The target is a DUF6843 domain-containing protein from Bacillaceae.

Target sequence: MKKTILALSFALVGCSNNSVTNDIYLIPEDYEGYVYAFYNVKGAPEIKKEGDYKVYLINDEGYYATSTPDMDYGTVTDKYYYIDPNGKRTKIDEECIRGLGTGSLEHDPDGLNKLNIHYTGIEVTKDGCSQIFTESGNGMNHEDLDPVLAEVVKKHYGVELMDSD

Starting nanobody (VHH), numbered sequentially along the chain: QVQLQESGGGLVQPGGSLRLSCAASGFTFSNVYMSWVRQAPGEGREWVSAIKPADGLKYYADSVKGRFTIARDNVKNTLYLLMDSLKSDDTAVYYCARGERDKETGKNSYIWGQGTQVTVSS

Co-folded model of the target and the binder:
């Protein structure tokens, strides 16, 4: 029912502009680099909203985890802010942000507890912001993602993903 | 010297299948992440799939999940991408990529092969 509607909306969003992503990323003021959102994470909170926008409060390790089953797909209308310890938001220029793509991990470590974690990523830079930055890059690099994803999986599922060296 | 050589691309109809291979030499293949990345004409590079060295965990971009399978053979030093249910949007040059960690920055990057062309035409 709801999944079927979401699947149809996903297809429609890929073919039309009736649906939007409407995410607000709140990034620690002194942070730059890779930022991840992890979905369908057991025991994590549901995403909070401000009006029509989902709010992602990124922690000092550069991620946000939520029990919300999946991300919204469609025309990207996301907003990006640095946030200071007092909650003051400073808008990040979109030329300082580039997408890394989306993906998922499906893993069944013991035959009884299947993991199905969806993720999306962005890269934030404080230096070299430009249209060239936003249009270039190599996408998701799992050597950067994997340590963060492993921490989330260990915390929420008690499963140790093996580290790369 | 590190070498990555892709093969197995070609022309295929929508709904068809291909298997890409990447022969690797010049490094300890079993110790590194291996990835597939693709580039359509006039577009940037799009990550497709990755496979971890130790436990062989597999990662897929949403655009290919359920249709593509990454695999590695550490005896033959070969990376594979099995592509099923191909669509016109899969038309691209496919690159085998070896992960590499920059010692000074701690950030990861890629060493690339020369690529193999996949064309899905109606």
């Amino acid at each position: 029912m709801k999944k079927t509607i979401l699947a149809l909306s996903f297809a429609l969003v890929g073919c039309s502009n009736n649906s939007v992503t409407n995410d607000i990323y709140l990034i620690p003021e002194d942070y730059e680099g890779y930022v991840y959102a992890f979905y369908n994470v057991k025991g994590a909170p549901e995403i909070k909203k401000e009006g029509d926008y989902k709010v992602y409060l990124i922690n000092d390790e550069g991620y946000y985890a939520t029990s919300t089953p999946d991300m919204d797909y469609g025309t990207v209308t996301d907003k990006y802010y640095y946030i200071d310890p007092n909650g003051k938001r400073t808008k990040i220029d979109e030329e300082c942000i580039r997408g890394l793509g989306t993906g998922s991990l499906e893993h069944d470590p013991d035959g009884l507890n299947k993991l199905n974690i969806h993720y999306t990523g962005i890269e934030v830079t404080k230096d070299g912001c430009s249209q060239i930055f936003t249009e270039s890059g190599n996408g998701m690099n799992h050597e950067d993602l994997d340590p963060v994803l492993a921490e989330v999986v260990k915390k929420h599922y008690g499963v140790e993903l093996m580290d790369s060296d | 010297q590190v070498q990555l050589q892709e093969s197995g691309g070609g022309l295929v109809q929508p709904g068809g299948s291909l298997r890409l291979s990447c022969a690797a030499s010049g490094f300890t293949f079993s110790n590194v992440y291996m990835s597939w990345v693709r580039q359509a004409p006039g577009e940037g590079r799009e990550w497709v799939s990755a496979i971890k060295p130790a436990d062989g965990l597999k990662y897929y971009a949403d655009s290919v999940k359920g249709r593509f399978t990454i695999a590695r053979d550490n005896v033959k030093n070969t990376l594979y991408l099995l592509m099923d249910s191909l669509k016109s949007d899969d038309t691209a040059v496919y690159y085998c990529a070896r992960g590499e960690r920059d010692k000074e920055t701690g950030k990861n990057s890629y060493i690339w092969g020369q690529g193999t062309q996949v064309t899905v035409s109606s």

All structures and effects on binding described here are computed predictions, not laboratory measurements.

Y33N, in the binder's CDR1, is predicted to hurt binding relative to the starting design, which serves as the reference. The tyrosine rests against target H142, E143, D146 and S164 and forms a hydrogen bond with D146. The mutant has no reliably modelled pose, so its contacts are unknown. Asparagine can also form hydrogen bonds, but it is probably too short to reach D146 and cover the same surface.

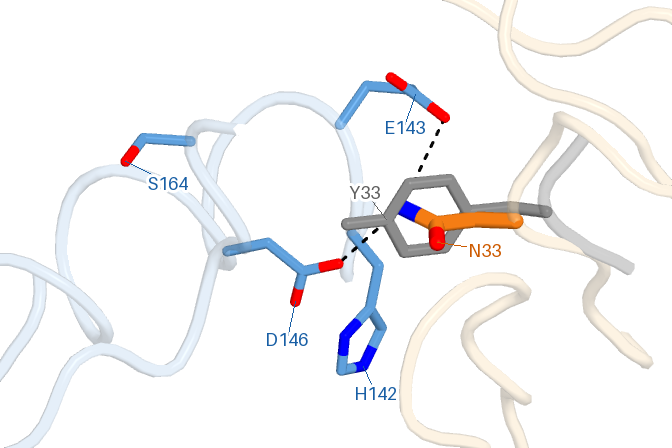
Y33N, with the old side chain in gray, the new one in orange and target H142, E143, D146 and S164 in blue. Only one of the repeated predictions is pictured each time, with dashes for its possible hydrogen bonds; the text follows the consensus of the predictions, so the two can differ.

For Y33R, the prediction is that binding worsens. Arginine might seem a natural partner for the target's acidic E143 and D146, yet the mutant cannot be placed on the target with confidence. A flexible, charged side chain apparently does not make up for a flat ring lying against target H142.

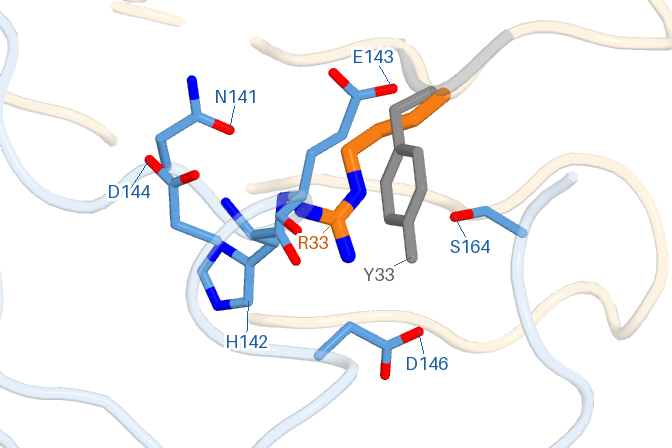
Y33R laid onto the earlier design's pose, with target N141, H142, E143, D144, D146 and S164.

Versus the reference, Y59R in CDR2 is predicted to bind far worse. Binder Y59 lies against target L105 and H142 and, like binder Y33, hydrogen-bonds to target D146. No trustworthy pose emerges with arginine. Although it could in principle pair with the aspartate, it is likely a poor replacement for the ring next to a nonpolar leucine.

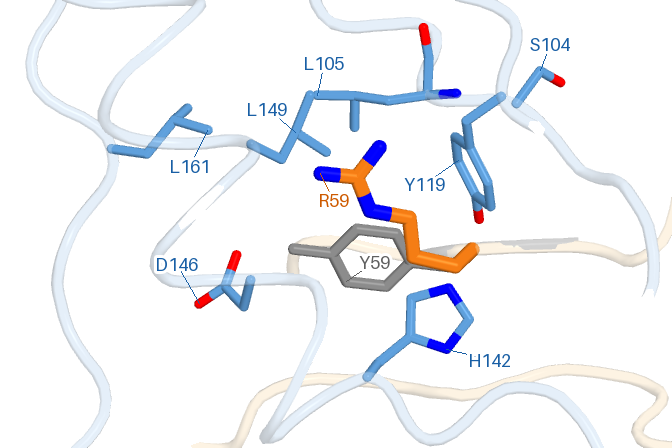
Y59R laid onto the earlier design's pose, with target residues including L105, Y119, H142 and D146.

Given Y33M, predicted binding to the target drops. Methionine offers nonpolar bulk, but it has neither the ring that meets target H142 and E143 nor the hydroxyl that bonds to D146. The mutant's placement is uncertain, though the result suggests that hydrophobic character alone is not enough here.

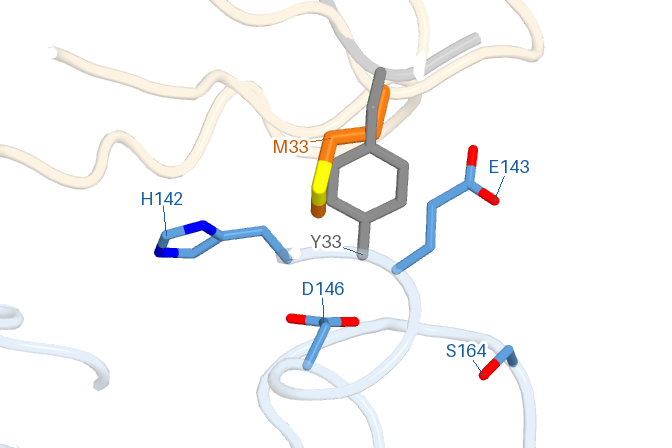
Y33M, shown with target H142, E143, D146 and S164.

Modelled affinity decreases following Y110H in CDR3. In the reference, binder Y110 sits against target N138 and hydrogen-bonds to the backbone of M140, both in a target loop. Histidine is also aromatic and polar, but its shorter reach may leave that backbone bond unmade. There is no dependable pose in which to check this.

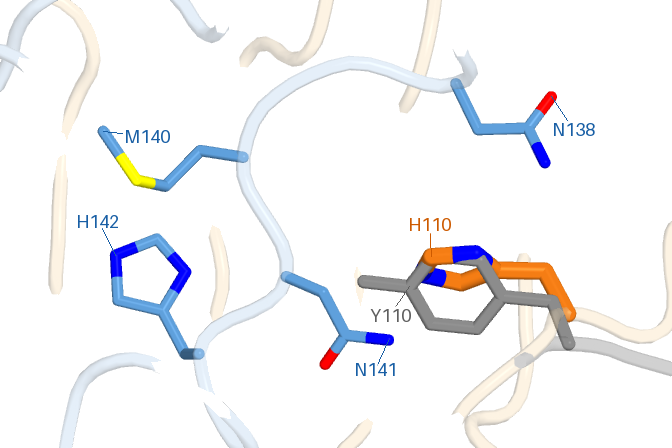
Y110H beside target N138, M140, N141 and H142.

With L57I in place in CDR2, the target is predicted to be engaged better than by the reference. Leucine touches target H107 and L161, whereas isoleucine keeps only H107. Nearby, binder K52 loses its packing and salt bridge with target D146. These losses do not explain the gain, although a side chain that branches closer to the backbone may suit the local conformation. L57I is carried forward as the new reference.

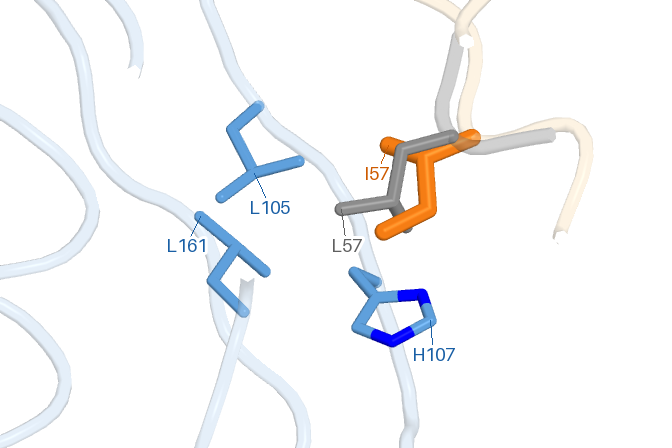
L57I, shown with target L105, H107 and L161.

Y110W, evaluated on the L57I background, hurts predicted binding. The tyrosine here contacts target N138 and N141 and bonds to the M140 backbone. Tryptophan stays against N138 and bonds to that residue's backbone instead, giving up M140 and N141, while binder N108 loses contact with target D144. Taken with Y110H, this suggests that tyrosine places its hydrogen-bond donor better for this loop than either alternative ring does.

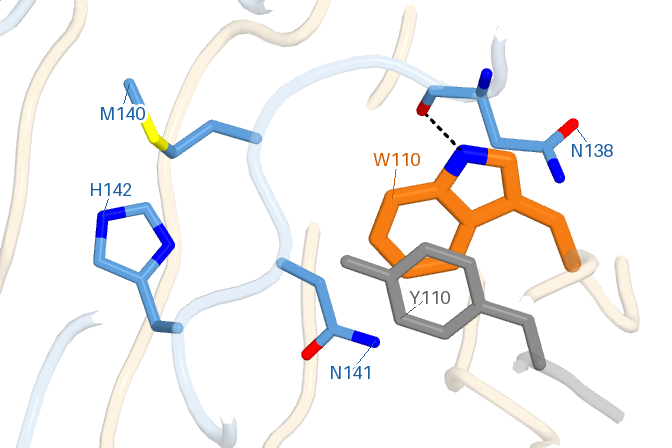
Y110W beside target N138, M140, N141 and H142.

The computed consequence of Y33K is that binding worsens sharply. The substitution removes the ring that covers target H142, E143 and D146, along with the hydroxyl bonded to D146, and the complex is no longer modelled with confidence. As with arginine, a positive charge near acidic residues seems unable to stand in for the shape of tyrosine.

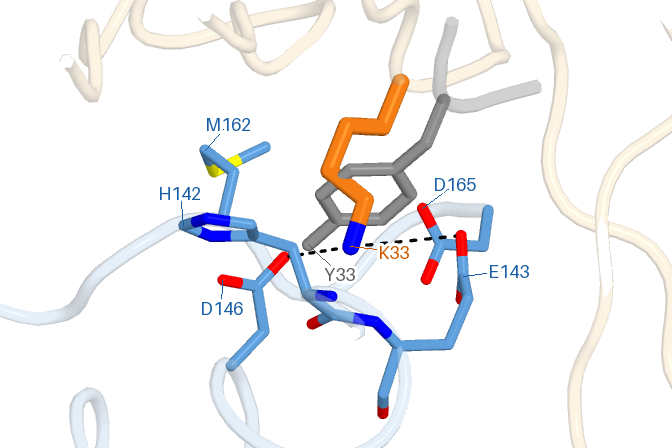
Y33K, shown with target H142, E143, D146, M162 and D165.

Compared with the reference, G99Q in CDR3 is predicted to bind far better. Glycine only grazes target E143, whereas glutamine supplies a side chain that hydrogen-bonds to target H142. The binder also shifts on the target. Its K52, A54 and D55 gain contacts with target D146, M162 and H107, respectively. In exchange, binder W47 leaves target M140, binder A50 leaves target H142, and binder D62 loses its backbone bond to target T102. The new bond to H142 is a plausible source of the gain, but its effect cannot be separated from that of the shift. The reference becomes L57I+G99Q.

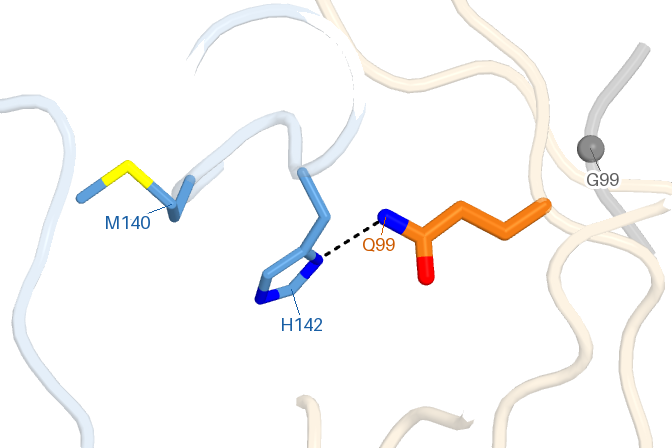
G99Q, with the old binder laid onto the new pose and target M140 and H142 drawn.

Expected binding stays about level given K107R in CDR3. Lysine and arginine both hydrogen-bond to the backbone of target S136 and lie against S136 and N138, so either long, basic side chain appears able to do the job. Binder Y33 picks up a hydrogen bond to target S164 without a clear benefit. The reference keeps K107.

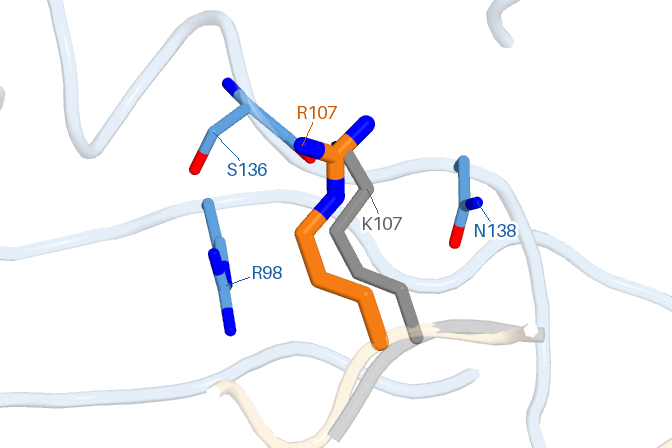
K107R, shown with target R98, S136 and N138.

Following D55W in CDR2, predicted affinity decreases greatly. The aspartate contacts target H107 and M162 and makes a hydrogen bond to the M162 backbone. Tryptophan is much larger and cannot accept a hydrogen bond as a carboxylate does. Crowding or the loss of that bond could be responsible, but the mutant's pose is too uncertain to tell.

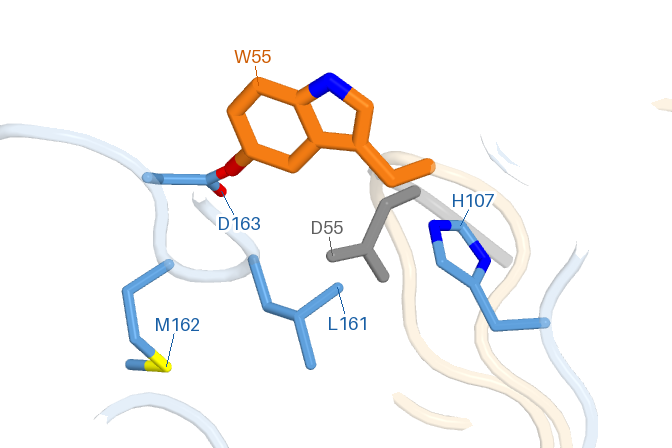
D55W beside target H107, L161, M162 and D163.

With Y33R placed on the L57I+G99Q background, the modelled binder engages the target far worse than the reference does. In the shifted pose, binder Y33 still lies against target H142, E143, D146 and S164 and bonds to D146. Arginine again yields no credible complex, so the added bond from binder Q99 does not seem to make the tyrosine dispensable.

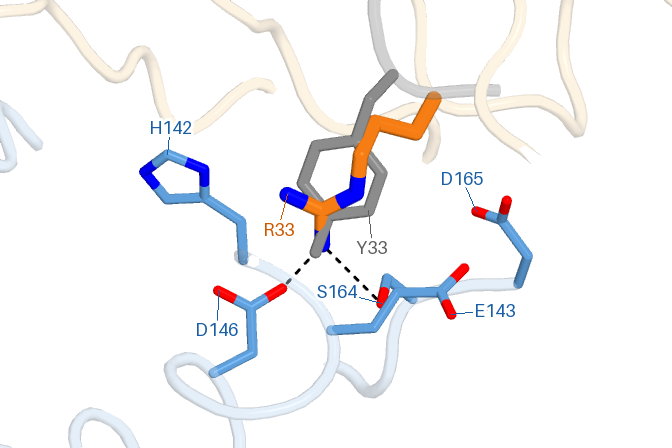
Y33R, shown with target H142, E143, D146, S164 and D165.

K52S, in CDR2, helps predicted binding. Lysine extends along target D146 and S164 to bond with the M162 backbone, while serine only brushes D146. Binder Y59 gains a contact with target L145. Meanwhile, binder A54 loses target M162, and binder D55 loses both its contact with target H107 and its bond to the M162 backbone. One reading is that removing a long side chain lets Y59 settle against the target helix, and that this outweighs the lost contacts. The reference is now K52S+L57I+G99Q.

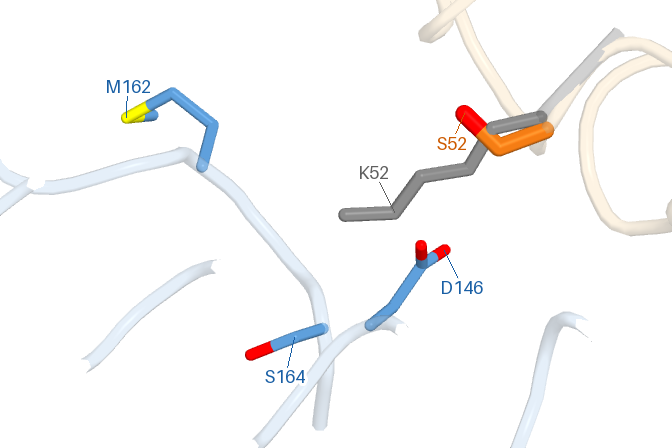
K52S beside target D146, M162 and S164.

In the case of K58E, also in CDR2, computed binding worsens greatly. Binder K58 pairs with target E106 through a hydrogen bond between their backbones, which glutamate could in principle keep. Even so, the mutant has no well-defined pose. Losing a positive charge near the acidic E106 may be the cost, perhaps compounded by repulsion, but the backbone contact alone does not account for it.

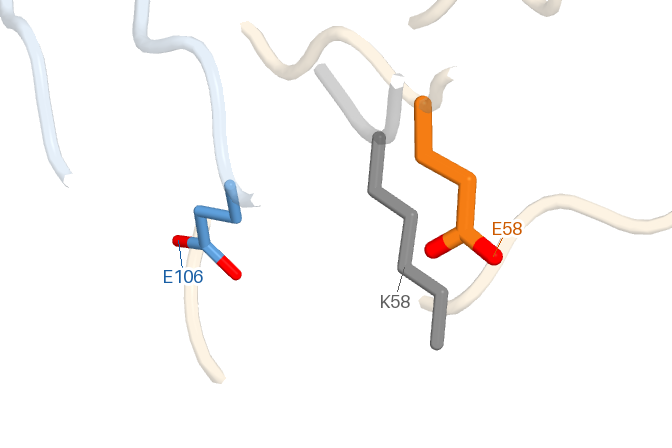
K58E, shown with target E106.

Against the reference, Y59A is predicted to bind far worse. Binder Y59 now nestles among target L105, Y119, H142 and L145 while bonding to D146, bridging the target's strands and helix. Alanine is too small to fill that space and has no hydroxyl, and the mutant cannot be positioned reliably. Together with Y59R, this points to a need for tyrosine's combination of ring and polar tip.

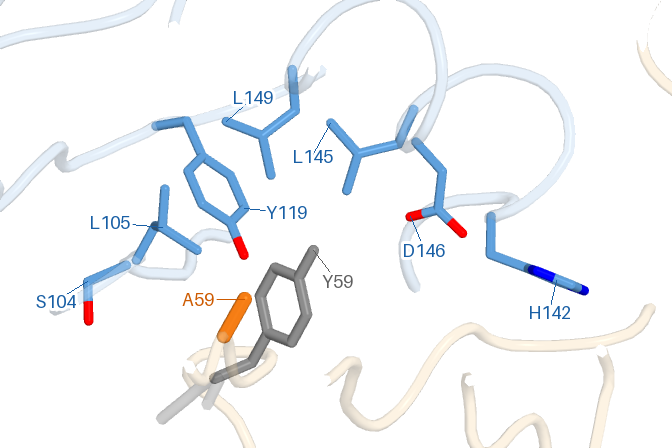
Y59A among target residues including L105, Y119, H142, L145 and D146.

Given K58N, predicted binding drops steeply. Asparagine preserves the backbone bond to target E106, and there are even new contacts, from binder I57 to target L161 and from binder Y59 to target D146 and L149. Over in CDR3, however, binder R101 stops packing against target N141 and D144, and binder K107 against target N138. Since neutral and acidic replacements both fare poorly, repulsion cannot be the whole explanation. Lysine's charge or length may help hold the binder so that CDR2 and CDR3 engage together.

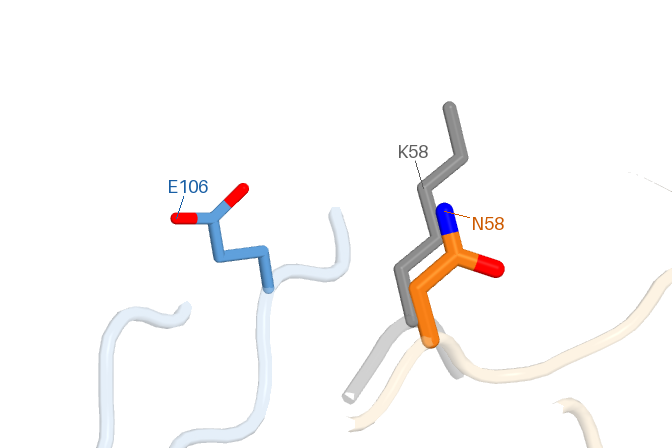
K58N, shown with target E106.

The best design overall is K52S+L57I+G99Q. It has a confidently modelled interface and is predicted to bind far better than the starting nanobody.

Final sequence: QVQLQESGGGLVQPGGSLRLSCAASGFTFSNVYMSWVRQAPGEGREWVSAISPADGIKYYADSVKGRFTIARDNVKNTLYLLMDSLKSDDTAVYYCARQERDKETGKNSYIWGQGTQVTVSS

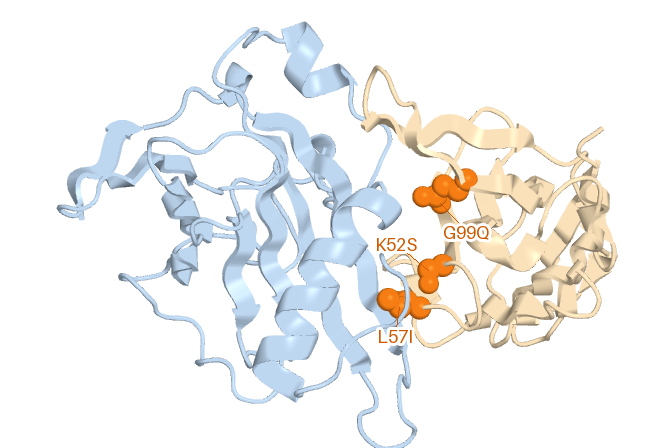
The whole final complex, with the target in pale blue, the binder in pale orange and the side chains changed by K52S+L57I+G99Q as orange spheres.

The predictions favor a binder centered on the target helix that carries H142 and D146. Tyrosines at binder positions 33 and 59 each lay a ring against H142 and offer a hydroxyl to D146, and binder W47 also rests on H142. At binder position 99, a glutamine able to bond to that histidine is strongly preferred to glycine. In CDR2, a small serine is favored over lysine at 52, and isoleucine over leucine at 57, next to target L105 and H107.

To one side of this core, the backbones of binder K58 and Y60 pair with the target strand at E106 and S104, with lysine the preferred side chain at 58. Framework residues D62 and K65 add polar contacts, including a salt bridge from K65 to target D70. Elsewhere, binder R101 forms a salt bridge with target D144, and binder K107 and N108 hydrogen-bond along the target stretch from S136 to N141. Either lysine or arginine serves at 107.

The predictions disfavor replacing binder Y33 or Y59 with smaller or flexible side chains, even basic ones that look complementary to the target's acids. They also disfavor tryptophan at binder position 55 and glutamate or asparagine at 58. Tyrosine is preferred to histidine or tryptophan at 110, although that comparison comes from before the pose shift and Y110 is not among the final design's main contacts.